The target is a thioredoxin-dependent peroxiredoxin from a Flavobacteriales bacterium, a member of an enzyme family that reduces peroxides.

Target sequence: MNLGDPLPSFTLPDQDWNDLNSDQLLGHPCVLFFYPKDDTPGCVRQACSFRDQFAIFQDKGAEVIGISSDTPEVHRKFQEKYRLPYRLLSDKKGDLRKKFGVEASLLGLLPGRSTFIFDESGKLIHKFRSQLQAEKHIEEAIEALTKPV

The starting design is a 93-residue helical minibinder: NKLEEERKKLLKEGKEIWKDPEVKKNLIKIYYENQKEIMEIKDEKMFERKMKGIIKKLGMTEEEFYKTKEGKYLRKYFDYEFKYLEEYRKELQ

Structure prediction before any mutation:
Amino acid sequence: MNLGDPLPSFTLPDQDWNDLNSDQLLGHPCVLFFYPKDDTPGCVRQACSFRDQFAIFQDKGAEVIGISSDTPEVHRKFQEKYRLPYRLLSDKKGDLRKKFGVEASLLGLLPGRSTFIFDESGKLIHKFRSQLQAEKHIEEAIEALTKPV
Amino acid sequence: NKLEEERKKLLKEGKEIWKDPEVKKNLIKIYYENQKEIMEIKDEKMFERKMKGIIKKLGMTEEEFYKTKEGKYLRKYFDYEFKYLEEYRKELQ
């Protein structure tokens, strides 16, 4: 995906088996962060960092959404364990990860870690890829949402 | 473009490595058993420090480890990750 590209169309279940349709993300900024697997050390750090900074995203009117191949039930447990205040989507077959072009981790062996920021019209305004720097994803997202037009 | 060419080369090499199920299993084991330490590696100095402890837990010397397929590939993986981050920082200037 390249800057200026439209938000891909999708419908995926969240942790409560409620579908999120991508059209529901239009009209406000959104942050979509892809991560390898629920309840692993790196993903816990990343998810908790988004939680700890959640007020900033709320102030910007931005929705935060985490995406992995875990099931809704696994997402629910992860959300409850760490008190995550945002939706987690189940990309069970990895189709959305493929649409976004998320680079696999460990040189292709594991699902990757990348964050995408869209403006209120559904245009990509920033993307950030790092397999190792979990908290940097939050910094990049906040910075993208605070840049002057 | 130079970094993307290097990435494509490393992905091709990784595909050949994953054909060996024992090497694949070992890489996954090393990564997840040491993920806390691995996720702290932000540069070459941290790589050397953290990997030293990981390799010792495997019962190996650094010289022995980096001669294995697993060791050579992890070295290449982190080299690529550091180069990627360096290029990203330059782009933000």

The site on the target includes a leucine-rich loop (L106, L107, L109, L110), the stretch from P36 to R45, and a strand beginning at H126 that leads through Q131 and L132 into the helix carrying E140.

Every structure here is a model, and every effect on binding is calculated rather than measured. Each trial mutates the incumbent, the best design so far, and is judged against it.

## Trial 1: Y32E/Y77F

In the binder, Y32 on helix 2 rests against target T40 and L110, while Y77 on helix 5 hydrogen-bonds to target S105 and touches L106 and L107. The predicted effect of Y32E/Y77F is strongly negative. No reliable binding pose emerges, and the trial cannot separate the cost of a new charge from that of a lost hydroxyl.

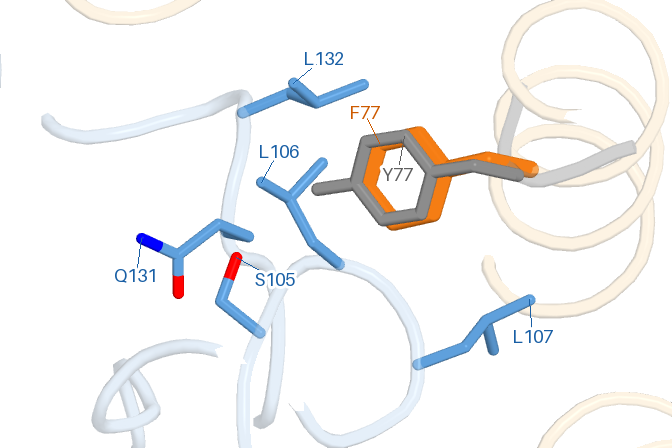
Y77F beside target S105, L106, L107, Q131 and L132, with the old side chain gray, the new one orange and the target's residues blue. Here and below, any dashes link polar atoms that lie close in one sampled model; the description keeps to bonds found in a majority of the models.

## Trial 2: Q35Y

The binder's Q35, on helix 2, lies against target P41. Putting tyrosine there is heavily disfavored by the calculation, which cannot place the variant with confidence. Perhaps the rigid ring needs more room than this spot offers.

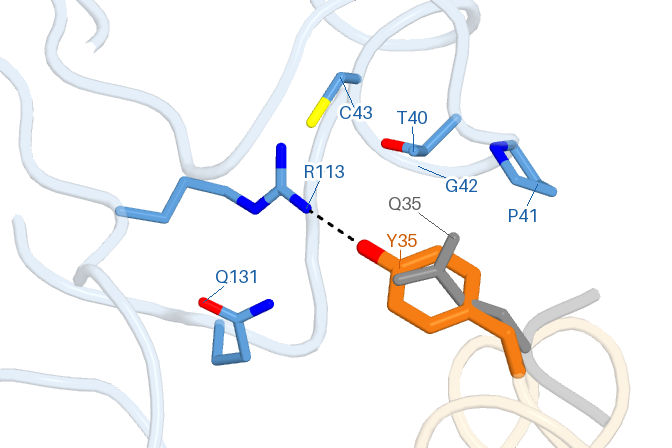
Q35Y near target T40, P41, G42, C43, R113 and Q131.

## Trial 3: Y77F

On its own, Y77F removes just the hydroxyl that bonds to target S105. The predicted effect is strongly positive, and this variant becomes the incumbent.

F77 keeps target L106 and L107 and adds Q131 and L132. Nearby, binder E81 gains a hydrogen bond to the backbone of target Q131, and binder L85 reaches target F128. A purely nonpolar ring seems to settle better among the leucines, outweighing the lost bond. This also points to Y32E as the problem in trial 1.

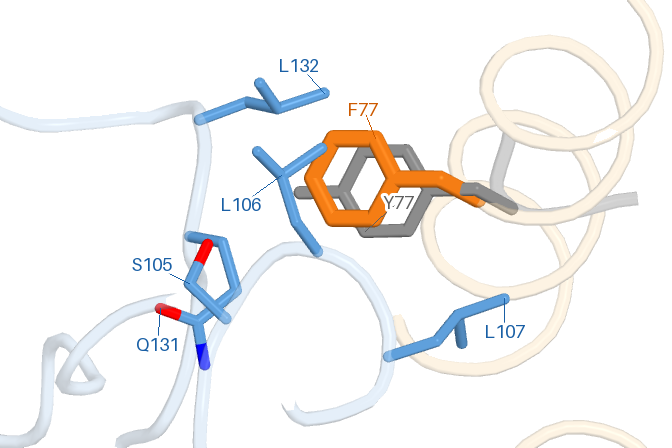
Y77F among target S105, L106, L107, Q131 and L132.

## Trial 4: Y32K

Y32K swaps the ring touching target T40 and L110 for a flexible, positively charged chain. It is strongly disfavored by the calculation, and the model finds no convincing complex. Both charges have now fared poorly here, suggesting that this patch prefers a broad, uncharged surface.

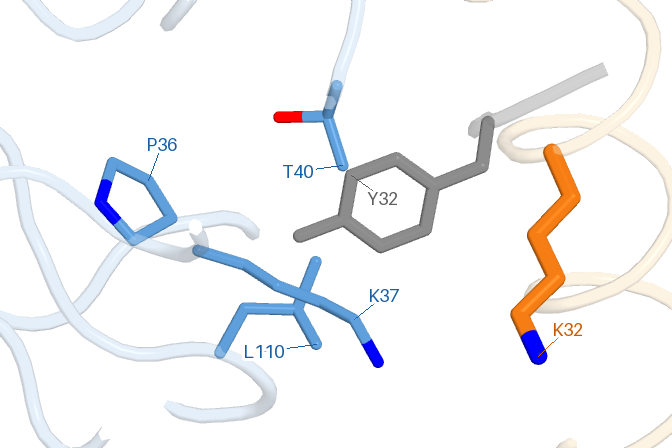
Y32K overlaid on the incumbent's pose, with target P36, K37, T40 and L110.

## Trial 5: M39K/L85F

Binder M39, on helix 2, contacts target G42 and L132 and makes a backbone hydrogen bond with R45. Binder L85, on helix 5, touches target F128 and Q133. Changing both has a large negative predicted effect and leaves the pose uncertain. Lysine may be unwelcome beside a leucine and an arginine, or phenylalanine may crowd its neighbors, but neither is tested alone.

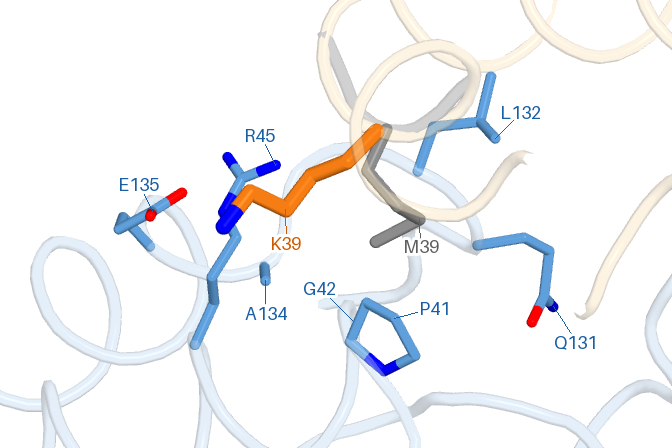
M39K overlaid on the incumbent's pose, near target P41, G42, R45, Q131, L132, A134 and E135.

## Trial 6: Y84W

Y84W enlarges a helix 5 ring that leans on target R129. The predicted effect is about neutral, so the incumbent stays.

W84 touches target F128 as well as R129. Binder K42 picks up target Q133 and binder L85 picks up target K136, while binder Q35 loses a hydrogen bond to the backbone of target G42. Gains and losses may simply cancel.

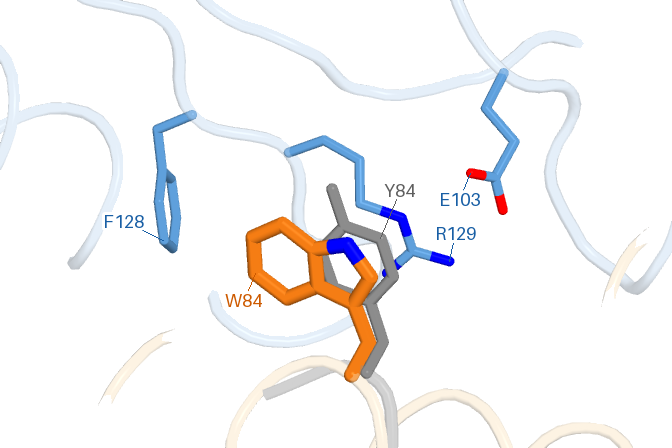
Y84W with target E103, F128 and R129.

## Trial 7: Y32W

This time the tyrosine against target T40 and L110 becomes tryptophan. The calculation favors the mutation, and it joins Y77F in the incumbent.

W32 holds on to T40 and L110 and extends to target P36. Proline rings stack well against aromatic faces, so the wider indole probably covers this patch better, as neither glutamate nor lysine could. The gain comes even though binder Q35 loses its bond to target G42 and binder K42 sits near the like-charged target R45.

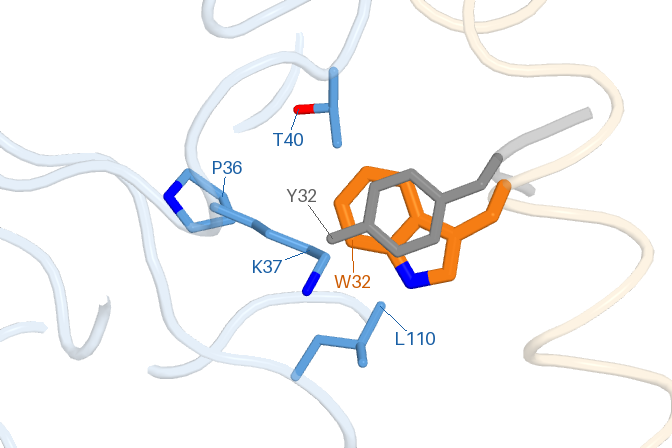
Y32W facing target P36, K37, T40 and L110.

## Trial 8: F77V

Binder F77 spans target L106, L107, Q131 and L132. Shrinking it to valine has a negative predicted effect.

V77 reaches only L106 and L107. Binder L11 also loses target L107, and binder Y73 loses both its contact with target L106 and its hydrogen bond to the L107 backbone. Being nonpolar is apparently not enough: the side chain must also be large enough to bridge the two target loops.

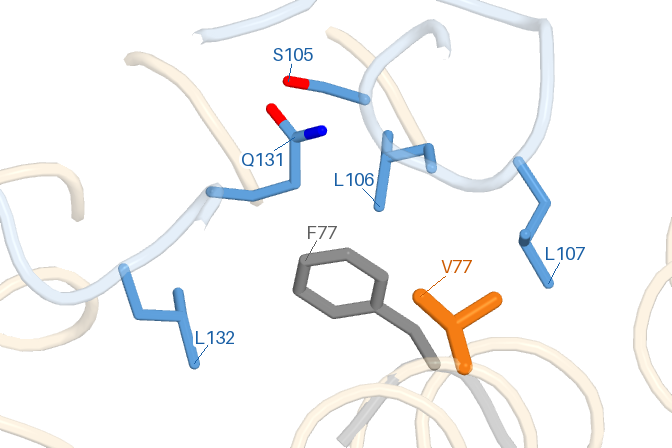
F77V amid target S105, L106, L107, Q131 and L132.

## Trial 9: L11V/L27V

Two binder leucines are shortened: L11 on helix 1, which touches target L107, and L27 on helix 2, which touches target L109. The pair is favored by the calculation, and both mutations pass into the incumbent.

V11 stays on L107, while V27 shifts to target L106. Binder R7 gains a salt bridge to target E103 and a hydrogen bond to the A104 backbone, and binder Y73 adds target L109. Smaller side chains may let the leucine-rich loop nestle closer, though neither valine can be credited separately.

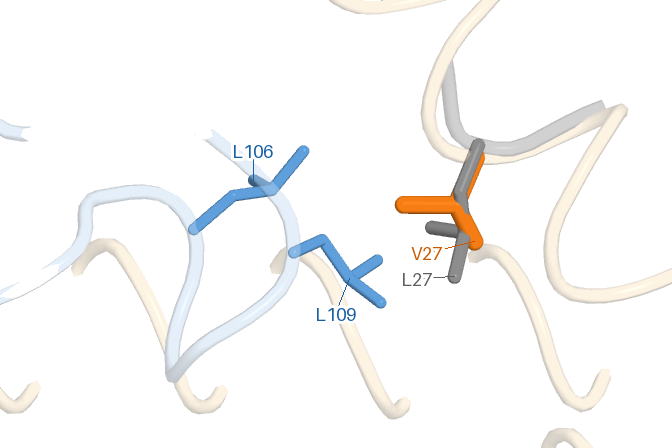
L27V next to target L106 and L109.

## Trial 10: K42L/Y73V

K42, in a binder loop, touches target Q133. Binder Y73, on helix 5, contacts target L106, L107 and L109 and hydrogen-bonds to the backbone of the first two. With both replaced, predicted binding is roughly unchanged, and the incumbent stands.

L42 adds target L132, but V73 only grazes L107. Binder W18 gains a bond to the L107 backbone, binder V11 loses L107, and binder R7 loses its bonds to target E103 and A104. The new contacts may offset these losses, although they do not clearly explain the tie.

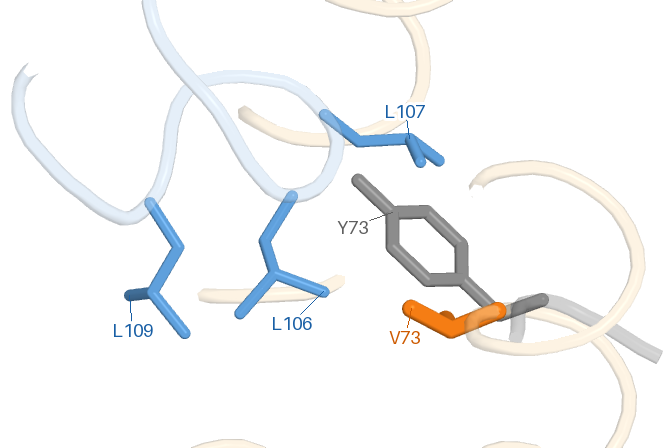
Y73V alongside target L106, L107 and L109.

## Trial 11: Y88L

Binder Y88, on helix 5, hydrogen-bonds to target H126 and E140 and lies against F128 and E140. The predicted effect of leucine here is negative. L88 retains only F128, and with no polar group on its side chain, it probably suffers from the missing hydrogen bonds.

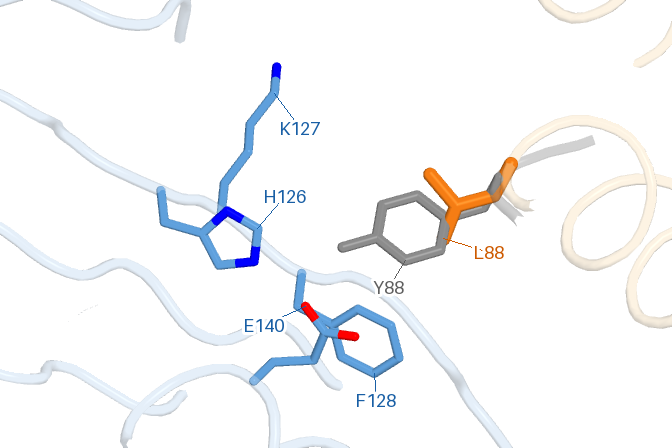
Y88L with target H126, K127, F128 and E140.

## Trial 12: R7Q/E81L

Binder R7 forms a salt bridge with target E103 and bonds to the A104 backbone. Binder E81 sits near the like-charged E103, pairs with target R129, bonds to the Q131 backbone and touches Q131 and L132. Neutralizing both is sharply disfavored by the calculation, and no trustworthy pose remains.

Because the links from R7 disappear in trial 10 without a net penalty, E81L is the likelier cause, but that is only an inference.

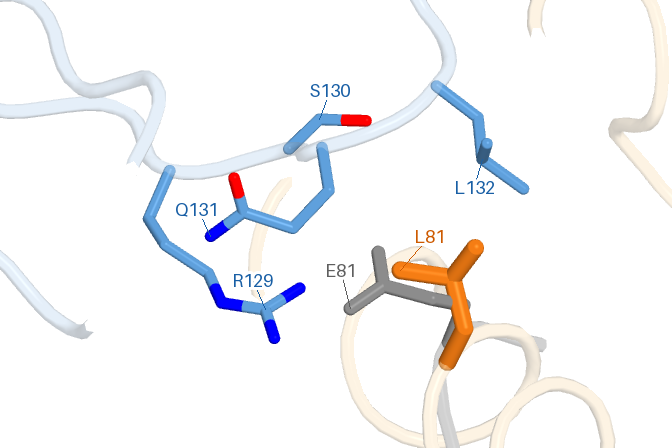
E81L overlaid on the incumbent's pose, beside target R129, S130, Q131 and L132.

## Trial 13: W18Y/Y80F

Binder W18, on helix 1, touches target L109, and binder Y80, on helix 5, touches target L107. Exchanging both for other aromatics makes little difference to the prediction, and neither mutation is kept.

Y18 still meets L109, while F80 contacts target R129 instead of L107. Binder L85 gains target K136, and binder R7 loses its bond to target A104. These positions seem to tolerate the conservative swaps, at least together.

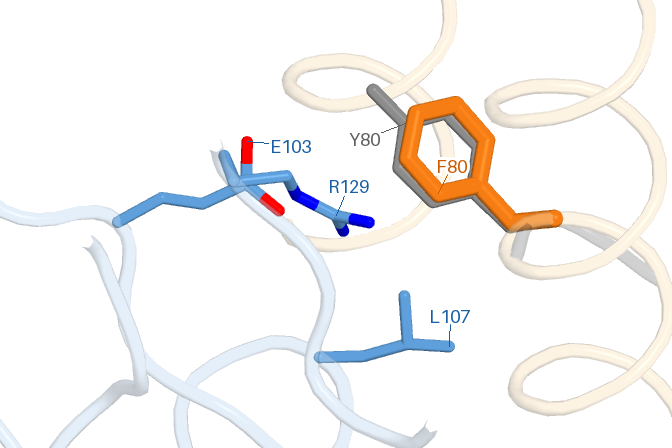
Y80F near target E103, L107 and R129.

## Trial 14: Y88H

Histidine replaces the tyrosine that meets target H126, F128 and E140. This mutation is disfavored by the calculation. H88 keeps no stable contact with the target, so although it is aromatic and can hydrogen-bond, it appears too short for the job.

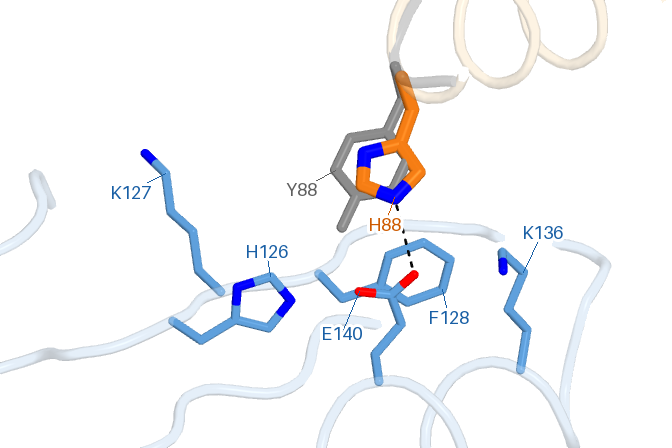
Y88H with target H126, K127, F128, K136 and E140.

## Trial 15: Y88S

Y88S keeps a hydroxyl, the group likely bonding to target H126 and E140, but removes the ring that lies on F128. The predicted effect is negative.

S88 has no lasting hold on the target. Binder W32 gains target K37, but binder E81 loses its bond to target Q131 and binder L85 loses target Q133. Taken together, the substitutions at 88 suggest that tyrosine's ring both packs and carries the hydroxyl out to its partners.

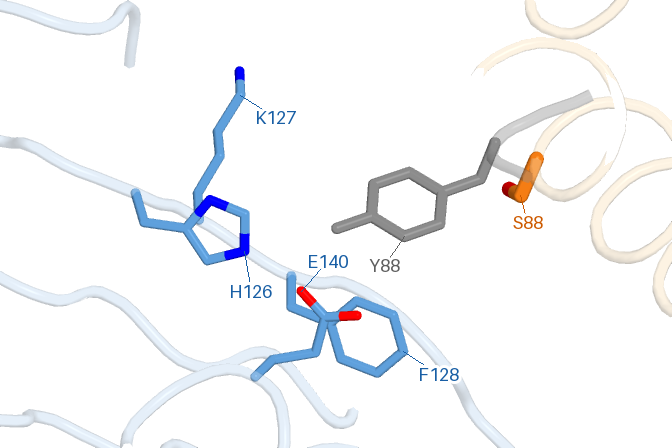
Y88S by target H126, K127, F128 and E140.

## The final design

The best design overall comes from trial 9 and carries L11V/L27V/Y32W/Y77F. It is strongly favored over the start by the calculation, and its interface is modelled with confidence.

Final sequence: NKLEEERKKLVKEGKEIWKDPEVKKNVIKIYWENQKEIMEIKDEKMFERKMKGIIKKLGMTEEEFYKTKEGKYLRKFFDYEFKYLEEYRKELQ

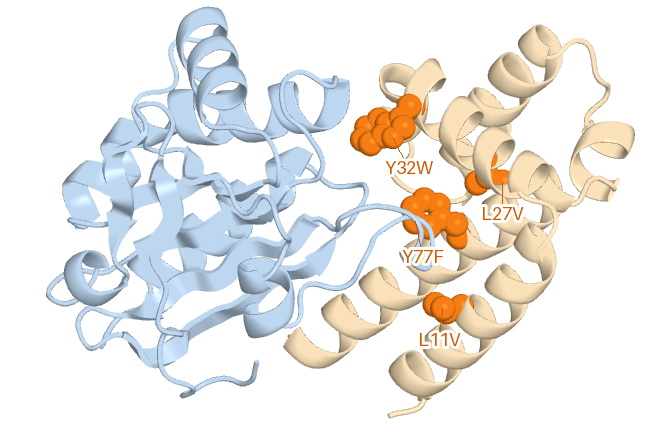
The whole final complex, with the target pale blue, the binder pale orange and the side chains that differ from the start as orange spheres.

## What this target wants

The predictions favor three distinct aromatics on the binder: phenylalanine at 77 to bridge target L106/L107 and Q131/L132, tryptophan at 32 to cover target P36, T40 and L110, and tyrosine at 88 to reach target H126, F128 and E140. Around the target's leucine-rich loop they favor nonpolar packing, with valines at binder positions 11 and 27 preferred as a pair.

Binder R7 and E81, which form salt bridges, and M39 and L85, which supply nonpolar contact, look worth keeping, though they are only tested in pairs. Binder positions 18, 42, 73, 80 and 84 appear more forgiving in the combinations tried.

The calculation argues against a charge at 32, tyrosine at 35, a hydroxyl or a small side chain at 77, and anything shorter than tyrosine at 88.